# Designing a minibinder for a TfoX N-terminal domain-containing protein

The target is a bacterial TfoX N-terminal domain-containing protein.

Target sequence: MASRHDGFKDFVLDQLADLRGLTCRAMFGGYGLRHRAIFFGIIYKGRLYFKVTPETVAAYQAMGSKPFRVTSTMTLKTYYEVPADIFEDAARLTQWAETASTAQHPQPARRRAASKTRHSTPARTTRPALH

Starting binder: QYKPSPWARGFLLDFEEQIKSYNLKQLYKARRYFRRMKRLSRGHEERENQYQVMIDAVEREIAKKKQ

Modelled complex:
């Protein structure tokens, strides 16, 4: 039975069924989402929010999304609402989730340093394009 | 003693960074909110611990602002 408030969480998880390594746990009055070891998302009161970076936030803003307002006086600006056009399209939602979990902290190869040198690239790019 | 869950460490770090920009009035309101939520979660150990972690983060920032 879908649940009451859980119906949206179940819908989101179904849309992300192809995202391997996705886990979801109840957190406070909603749910947290991780992709592998990276916390990237929040479901709260029927809305979905993904973590953003300076490189990705503009795509959210261009669709009119606002940051996660936890209470009337407390807003977490590192999480933005995922718009319905995105979460209703499983392929785009999955891409946005991968971007949110990877661009935030792709595991920086700590191993080798980077290559040598030169510099590897900066920041990654992240080009993971959001559509 | 309970420590923050590593599962949600990224969220806690994001919250800690965000509240550095809060003034004391905002920090006191946040602490009151989390204290109330913790009280409403009595008997649910994991949830009480989650709210205590948030309270501790807010109190650290309050202490910094009052020095």
């Amino acid at each position: 039975m879908a649940s009451r408030h859980d119906g949206f969480k179940d819908f989101v998880l179904d849309q992300l069924a192809d995202l391997r390594g996705l886990t979801c746990r109840a957190m406070f009055g909603g749910y947290g989402l991780r992709h592998r070891a990276i916390f990237f998302g929040i479901i709260y009161k029927g809305r979905l929010y993904f973590k953003v970076t300076p490189e990705t936030v503009a795509a959210y803003q261009a669709m009119g999304s606002k940051p996660f307002r936890v209470t009337s006086t407390m807003t977490l600006k590192t999480y933005y609402e995922v718009p319905a056009d995105i979460f209703e399209d499983a392929a785009r939602l999955t891409q946005w989730a991968e971007t949110a979990s990877t661009a935030q902290h792709p595991q920086p190869a700590r191993r080798r340093a980077a290559s040598k040198t030169r510099h590897s690239t900066p920041a990654r790019t992240t080009r993971p394009a959001l559509h | 003693q309970y420590k923050p869950s590593p599962w949600a460490r990224g969220f806690l770090l994001d919250f800690e960074e965000q509240i550095k920009s809060y003034n004391l009035k905002q920090l006191y309101k946040a602490r009151r909110y989390f204290r109330r939520m913790k009280r409403l979660s009595r008997g649910h150990e994991e949830r009480e611990n989650q709210y205590q972690v948030m309270i501790d983060a807010v109190e650290r920032e309050i202490a910094k602002k009052k020095q």

None of these binders has been made or tested, so all structures and binding effects are computed predictions.

## Step 1

Q: What's the binding outcome of W to D at position 7, in the binder's first helix, with Q to D at position 50, in its third?

A: A large predicted reduction, so the starting design remains the reference, the best so far. Binder D7 forms a salt bridge with target R34 but gives up the ring's packing against target T23, C24, R25 and L33, probably a poor trade. Binder D50 keeps glutamine's contacts.

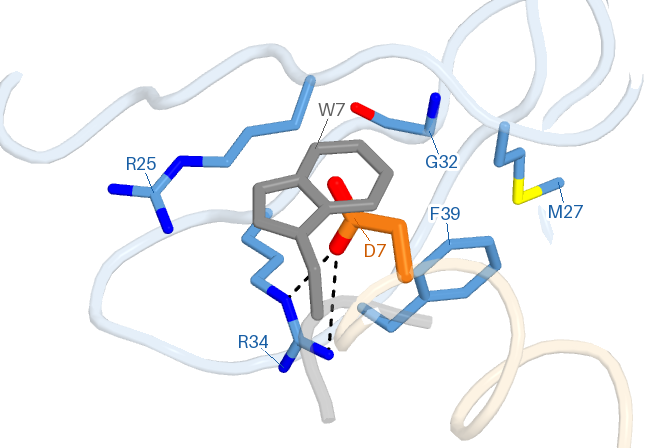
W to D at position 7, with the old binder overlaid on the new pose, the old side chain gray, the new orange, and target R25, M27, R34 and F39 blue. Only one of the repeated predictions is pictured each time, with dashes for its possible hydrogen bonds; the discussion ignores those that don't recur across predictions.

## Step 2

Q: Are W to S at position 7 and Q to L at position 50 likely to hurt the interaction?

A: Yes, they are predicted to hurt it badly. The binder cannot be placed reliably. Serine is plausibly too small to cover the target strands, and leucine's side chain cannot hydrogen-bond to the backbone of target F28.

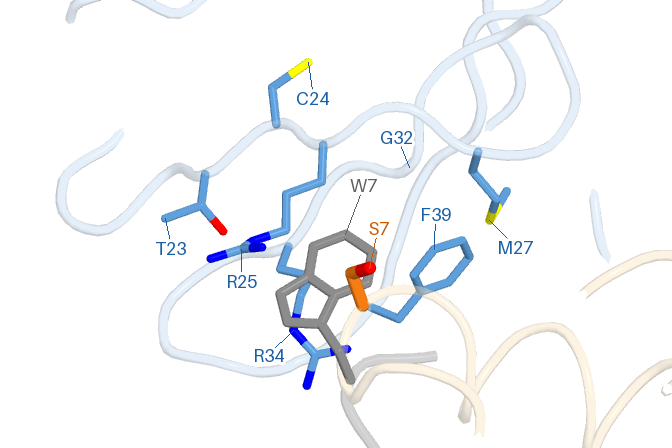
W to S at position 7, with target T23, R25, R34 and F39.

## Step 3

Q: What would you expect from D to Y at position 14 and Q to N at position 18, both in the first helix?

A: Expect much weaker binding. Binder Y14 hydrogen-bonds to target K51, but the salt bridge there and the hydrogen bond to target Y79 disappear. Binder N18 retains glutamine's contacts with target L76 and K77, making the lost charge the likelier cause.

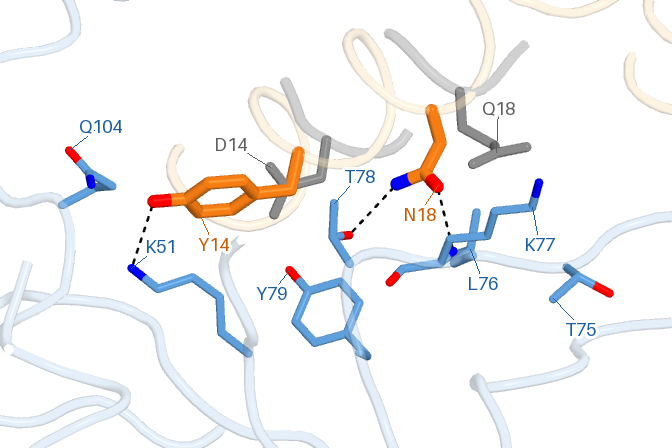
D to Y at position 14 and Q to N at position 18, with target K51 and T75 through Y79.

## Step 4

Q: Does G to A at position 10, in the first helix, with Q to D at position 50, do anything to binding?

A: Yes, it greatly weakens predicted binding. Binder A10 rests on target F39 and binder D50 still engages target F28, while binder W7 loses its backbone hydrogen bond to target R34. These modest changes do not readily explain so large a drop.

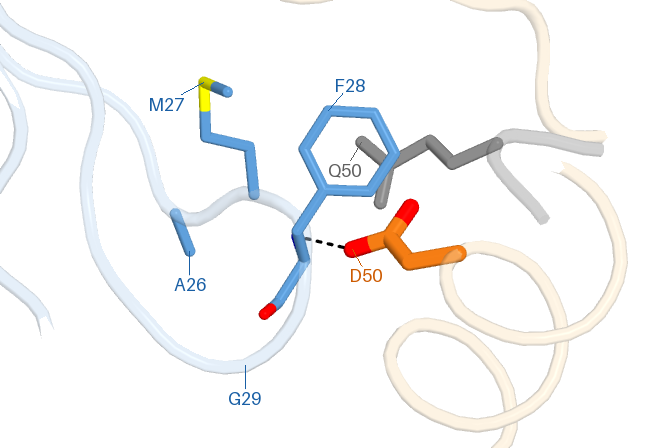
Q to D at position 50, with target A26 through G29.

## Step 5

Q: True or false: G to Q at position 10 with Q to D at position 18 would boost affinity.

A: False; predicted affinity stays about level, and the reference stands. Binder Q10 hydrogen-bonds to the target backbone at A37 and F39, and binder D18 adds bonds to target T78. New polar contacts may only repay the cost of displacing water.

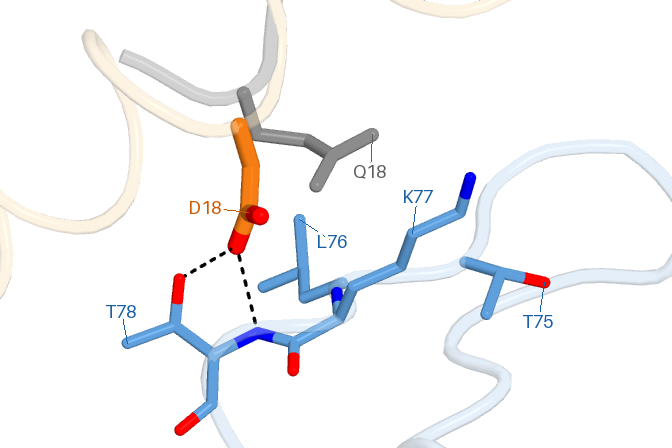
Q to D at position 18, with target T75 through T78.

## Step 6

Q: What's the binding outcome of G to Y at position 10 with R to L at position 47, in the third helix?

A: A predicted reduction. Binder Y10 reaches target I38, but packing is lost between binder W7 and target T23, and between binder D14 and target Y79. The bulky ring may nudge the helix. Binder L47, like the arginine, only grazes target F28.

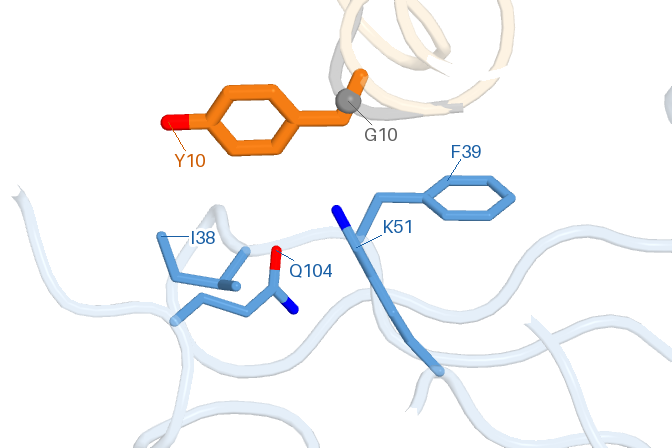
G to Y at position 10, with target I38, F39 and K51.

## Step 7

Q: Could you tell me whether W to H at position 7 with E to Q at position 17, both in the first helix, is likely to hurt binding?

A: No, it is predicted to help, and both substitutions enter the reference. Binder H7 preserves most of tryptophan's packing and hydrogen-bonds to the side chain and backbone of target T23. Position 17 has no lasting contact before or after, so histidine is the likelier contributor, though it is not tried alone.

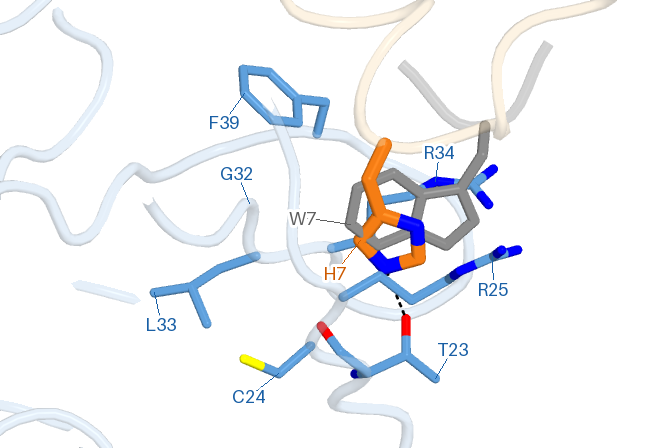
W to H at position 7, with target T23, R25, G32 and R34.

## Step 8

Q: What would you expect from Q to E at position 50 and M to F at position 54, both in the third helix?

A: Expect weaker binding. Both residues keep their contacts around target F28, but binder Q18 loses its hydrogen bond to the backbone of target K77. Added charge or bulk may shift how the binder sits.

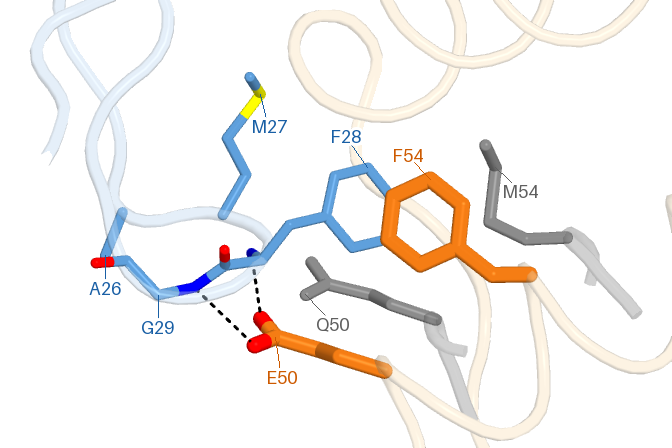
Q to E at position 50 and M to F at position 54, with target A26 through G29.

## Step 9

Q: Does F to M at position 11, in the first helix, with A to M at position 30, in the second, affect binding at all?

A: Yes, it weakens modelled binding. Binder M11 still meets target M27, F28, F39, I42 and L76 but misses Y79, suggesting that a ring fills this hydrophobic patch better. Binder M30 packs against target M74, which alanine only brushes.

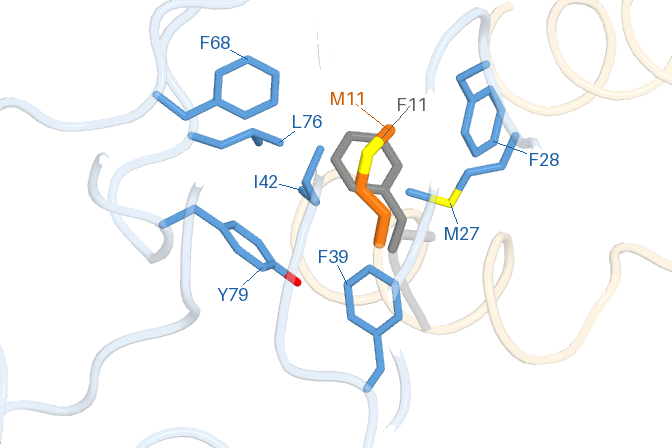
F to M at position 11, with target M27, F39, I42, L76 and Y79.

## Step 10

Q: True or false: F to W at position 15, in the first helix, with M to W at position 54 would raise affinity.

A: False; predicted affinity falls sharply, and no dependable binding arrangement emerges. In the reference, binder F15 lies against target L76 and binder M54 against target F28. Tryptophan may overcrowd either site.

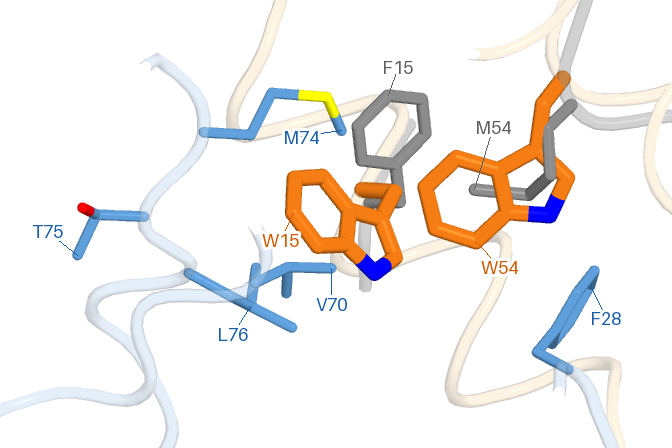
F to W at position 15 and M to W at position 54, with target F28, M74 and L76.

## Step 11

Q: What's the binding outcome of Q to E at position 18 with Y to W at position 22, in the loop after the first helix?

A: A predicted improvement, and both are carried forward. Binder E18 keeps the hydrogen bond to the backbone of target K77 and trades the one to T75 for bonds to T78's backbone and hydroxyl, good partners for a carboxylate. Binder W22 covers target M74 and L76, hydrophobic residues that tyrosine hardly reaches. Either substitution could contribute.

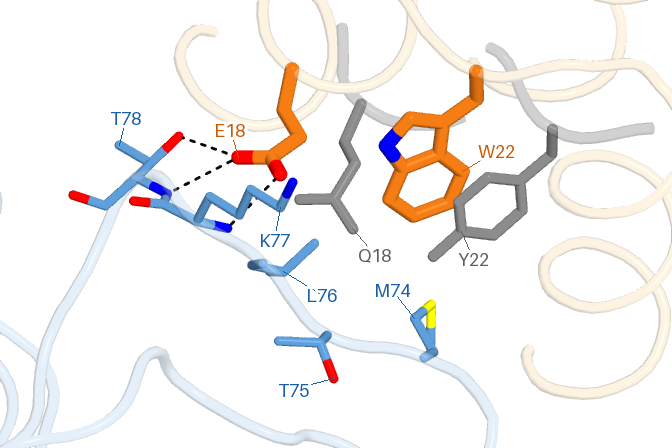
Q to E at position 18 and Y to W at position 22, with target M74 through T78.

## Step 12

Q: Are P to K at position 6, early in the first helix, and W to Y at position 22 likely to hurt the interaction?

A: Yes, the prediction is that they hurt it. Binder K6 touches target R34 as proline does, but brings positive charges together. Binder Y22 keeps target M74 and loses L76. Both repulsion and reduced packing are plausible costs.

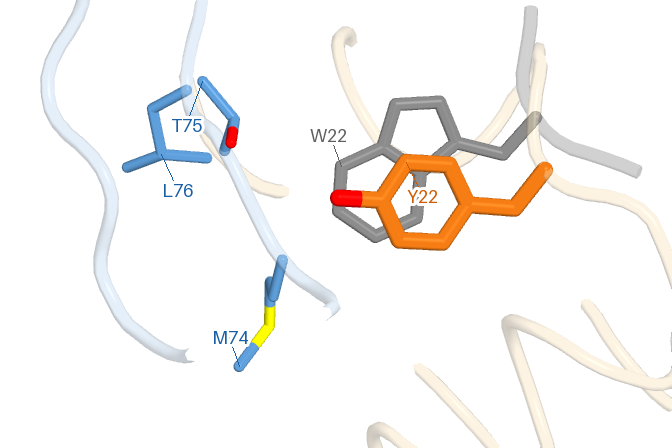
W to Y at position 22, with target M74, T75 and L76.

## Step 13

Q: What would you expect from A to L at position 8 and L to A at position 13, both in the first helix?

A: Expect stronger binding; this becomes the reference. Binder L8 touches target F28 as alanine does, perhaps burying more of the ring, while position 13 goes from no steady contact to skimming target H105. Binder R47 also now packs against target F28 and bonds to its backbone, as binder Y51 loses that bond. Credit cannot be divided between the substitutions.

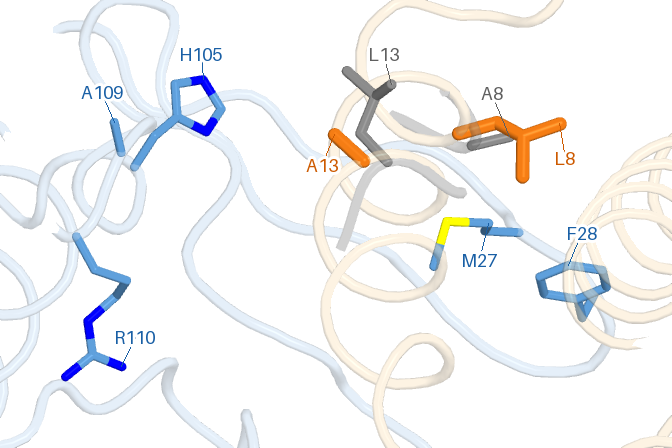
A to L at position 8 and L to A at position 13, with target M27, F28 and H105.

## Step 14

Q: Does H to W at position 7 with Q to R at position 50 do anything to binding?

A: Yes, it weakens predicted binding. Binder W7 packs broadly but lacks histidine's bond to the backbone of target T23. Binder R50 bonds to the target backbone at A26 instead of F28, and binder L8 loses contact with F28, so a disturbed fit around that loop may contribute.

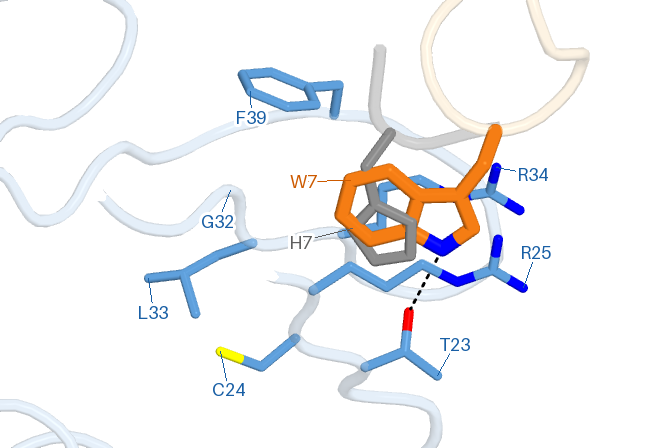
H to W at position 7, with target T23, R25, R34 and F39.

## Step 15

Q: True or false: L to P at position 8 with E to P at position 18 would boost affinity.

A: False; computed affinity drops steeply, and the binder's placement becomes uncertain. Prolines within the first helix probably distort it, besides removing side chains that meet target F28, K77 and T78.

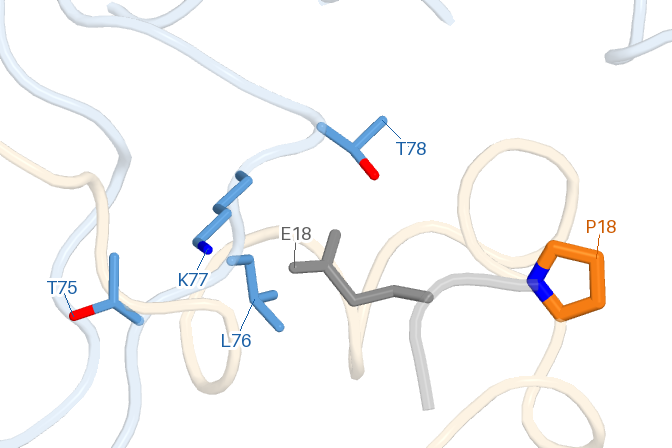
E to P at position 18, with the variant overlaid on the earlier design's pose beside target T75 through T78.

## Step 16

Q: What's the binding outcome of H to E at position 7 with F to L at position 15?

A: A predicted reduction. Binder E7 gains a salt bridge to target R34 but stops packing against target T23, L33 and F39, while binder L15 scarcely reaches target L76. As in step 1, pairing charges seems a poor replacement for a ring.

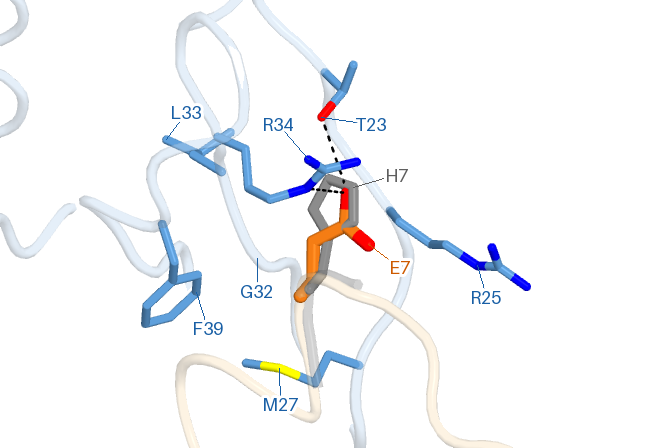
H to E at position 7, with target T23, R25, R34 and F39.

## Step 17

Q: Would E to Q at position 18 with W to Y at position 22 be likely to hurt binding?

A: Yes, it is predicted to hurt. Reversing step 11 removes position 18's hydrogen bonds to target T78 and position 22's packing against target L76. This supports the pair's value without separating its members.

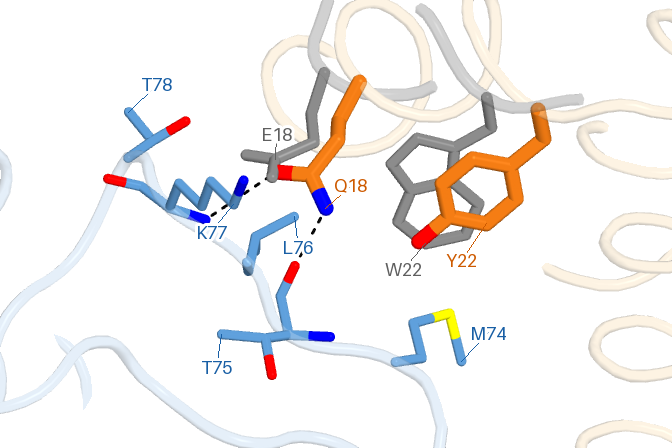
E to Q at position 18 and W to Y at position 22, with target M74 through T78.

## Step 18

Q: What would you expect from W to Q at position 22 and R to I at position 47?

A: Expect weaker binding. Binder Q22 touches target M74 but not L76, and binder I47 loses arginine's hydrogen bond and most of its contact with target F28. Both losses may matter.

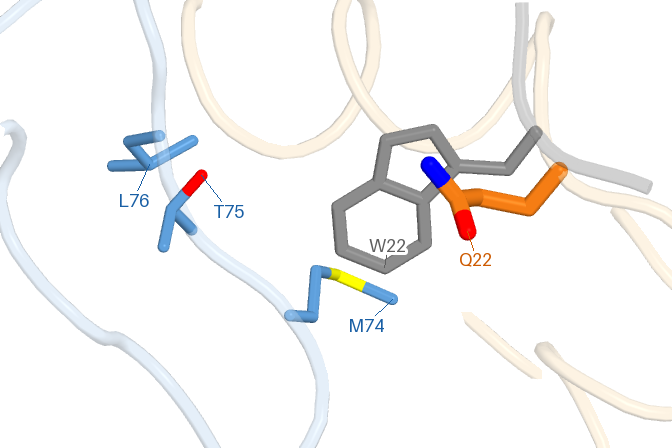
W to Q at position 22, with target M74, T75 and L76.

## What this target wants

The best design comes from step 13 and is predicted to bind far better than the start, with a confidently modelled interface. It carries the new binder residues H7, L8, A13, Q17, E18 and W22.

Final binder: QYKPSPHLRGFLADFEQEIKSWNLKQLYKARRYFRRMKRLSRGHEERENQYQVMIDAVEREIAKKKQ

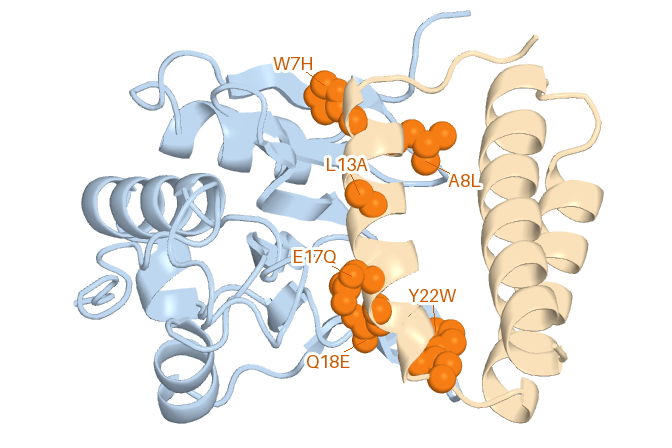
The final complex, with the target pale blue, the binder pale orange and side chains that differ from the start as orange spheres.

Because substitutions come in pairs, preferences at single positions are inferences. Along the binder's first helix, the predictions favor a hydrogen-bonding ring, H7, beside target T23, and aromatic F11 and F15 against the hydrophobic surface around target L76. They favor acidic side chains at binder D14, facing target K51, and binder E18, facing the backbone of target K77 and T78.

Target M74 appears to suit aromatic cover from binder W22, Y33 and F34, with tryptophan also reaching target L76. Target F28 suits packing from binder L8, Y51 and M54, with binder R47 and Q50 hydrogen-bonding to its backbone.

The predictions argue against small or acidic residues at binder position 7, positive charge at 6, tyrosine at 10, replacing Q50, paired tryptophans at 15 and 54, and paired prolines at 8 and 18.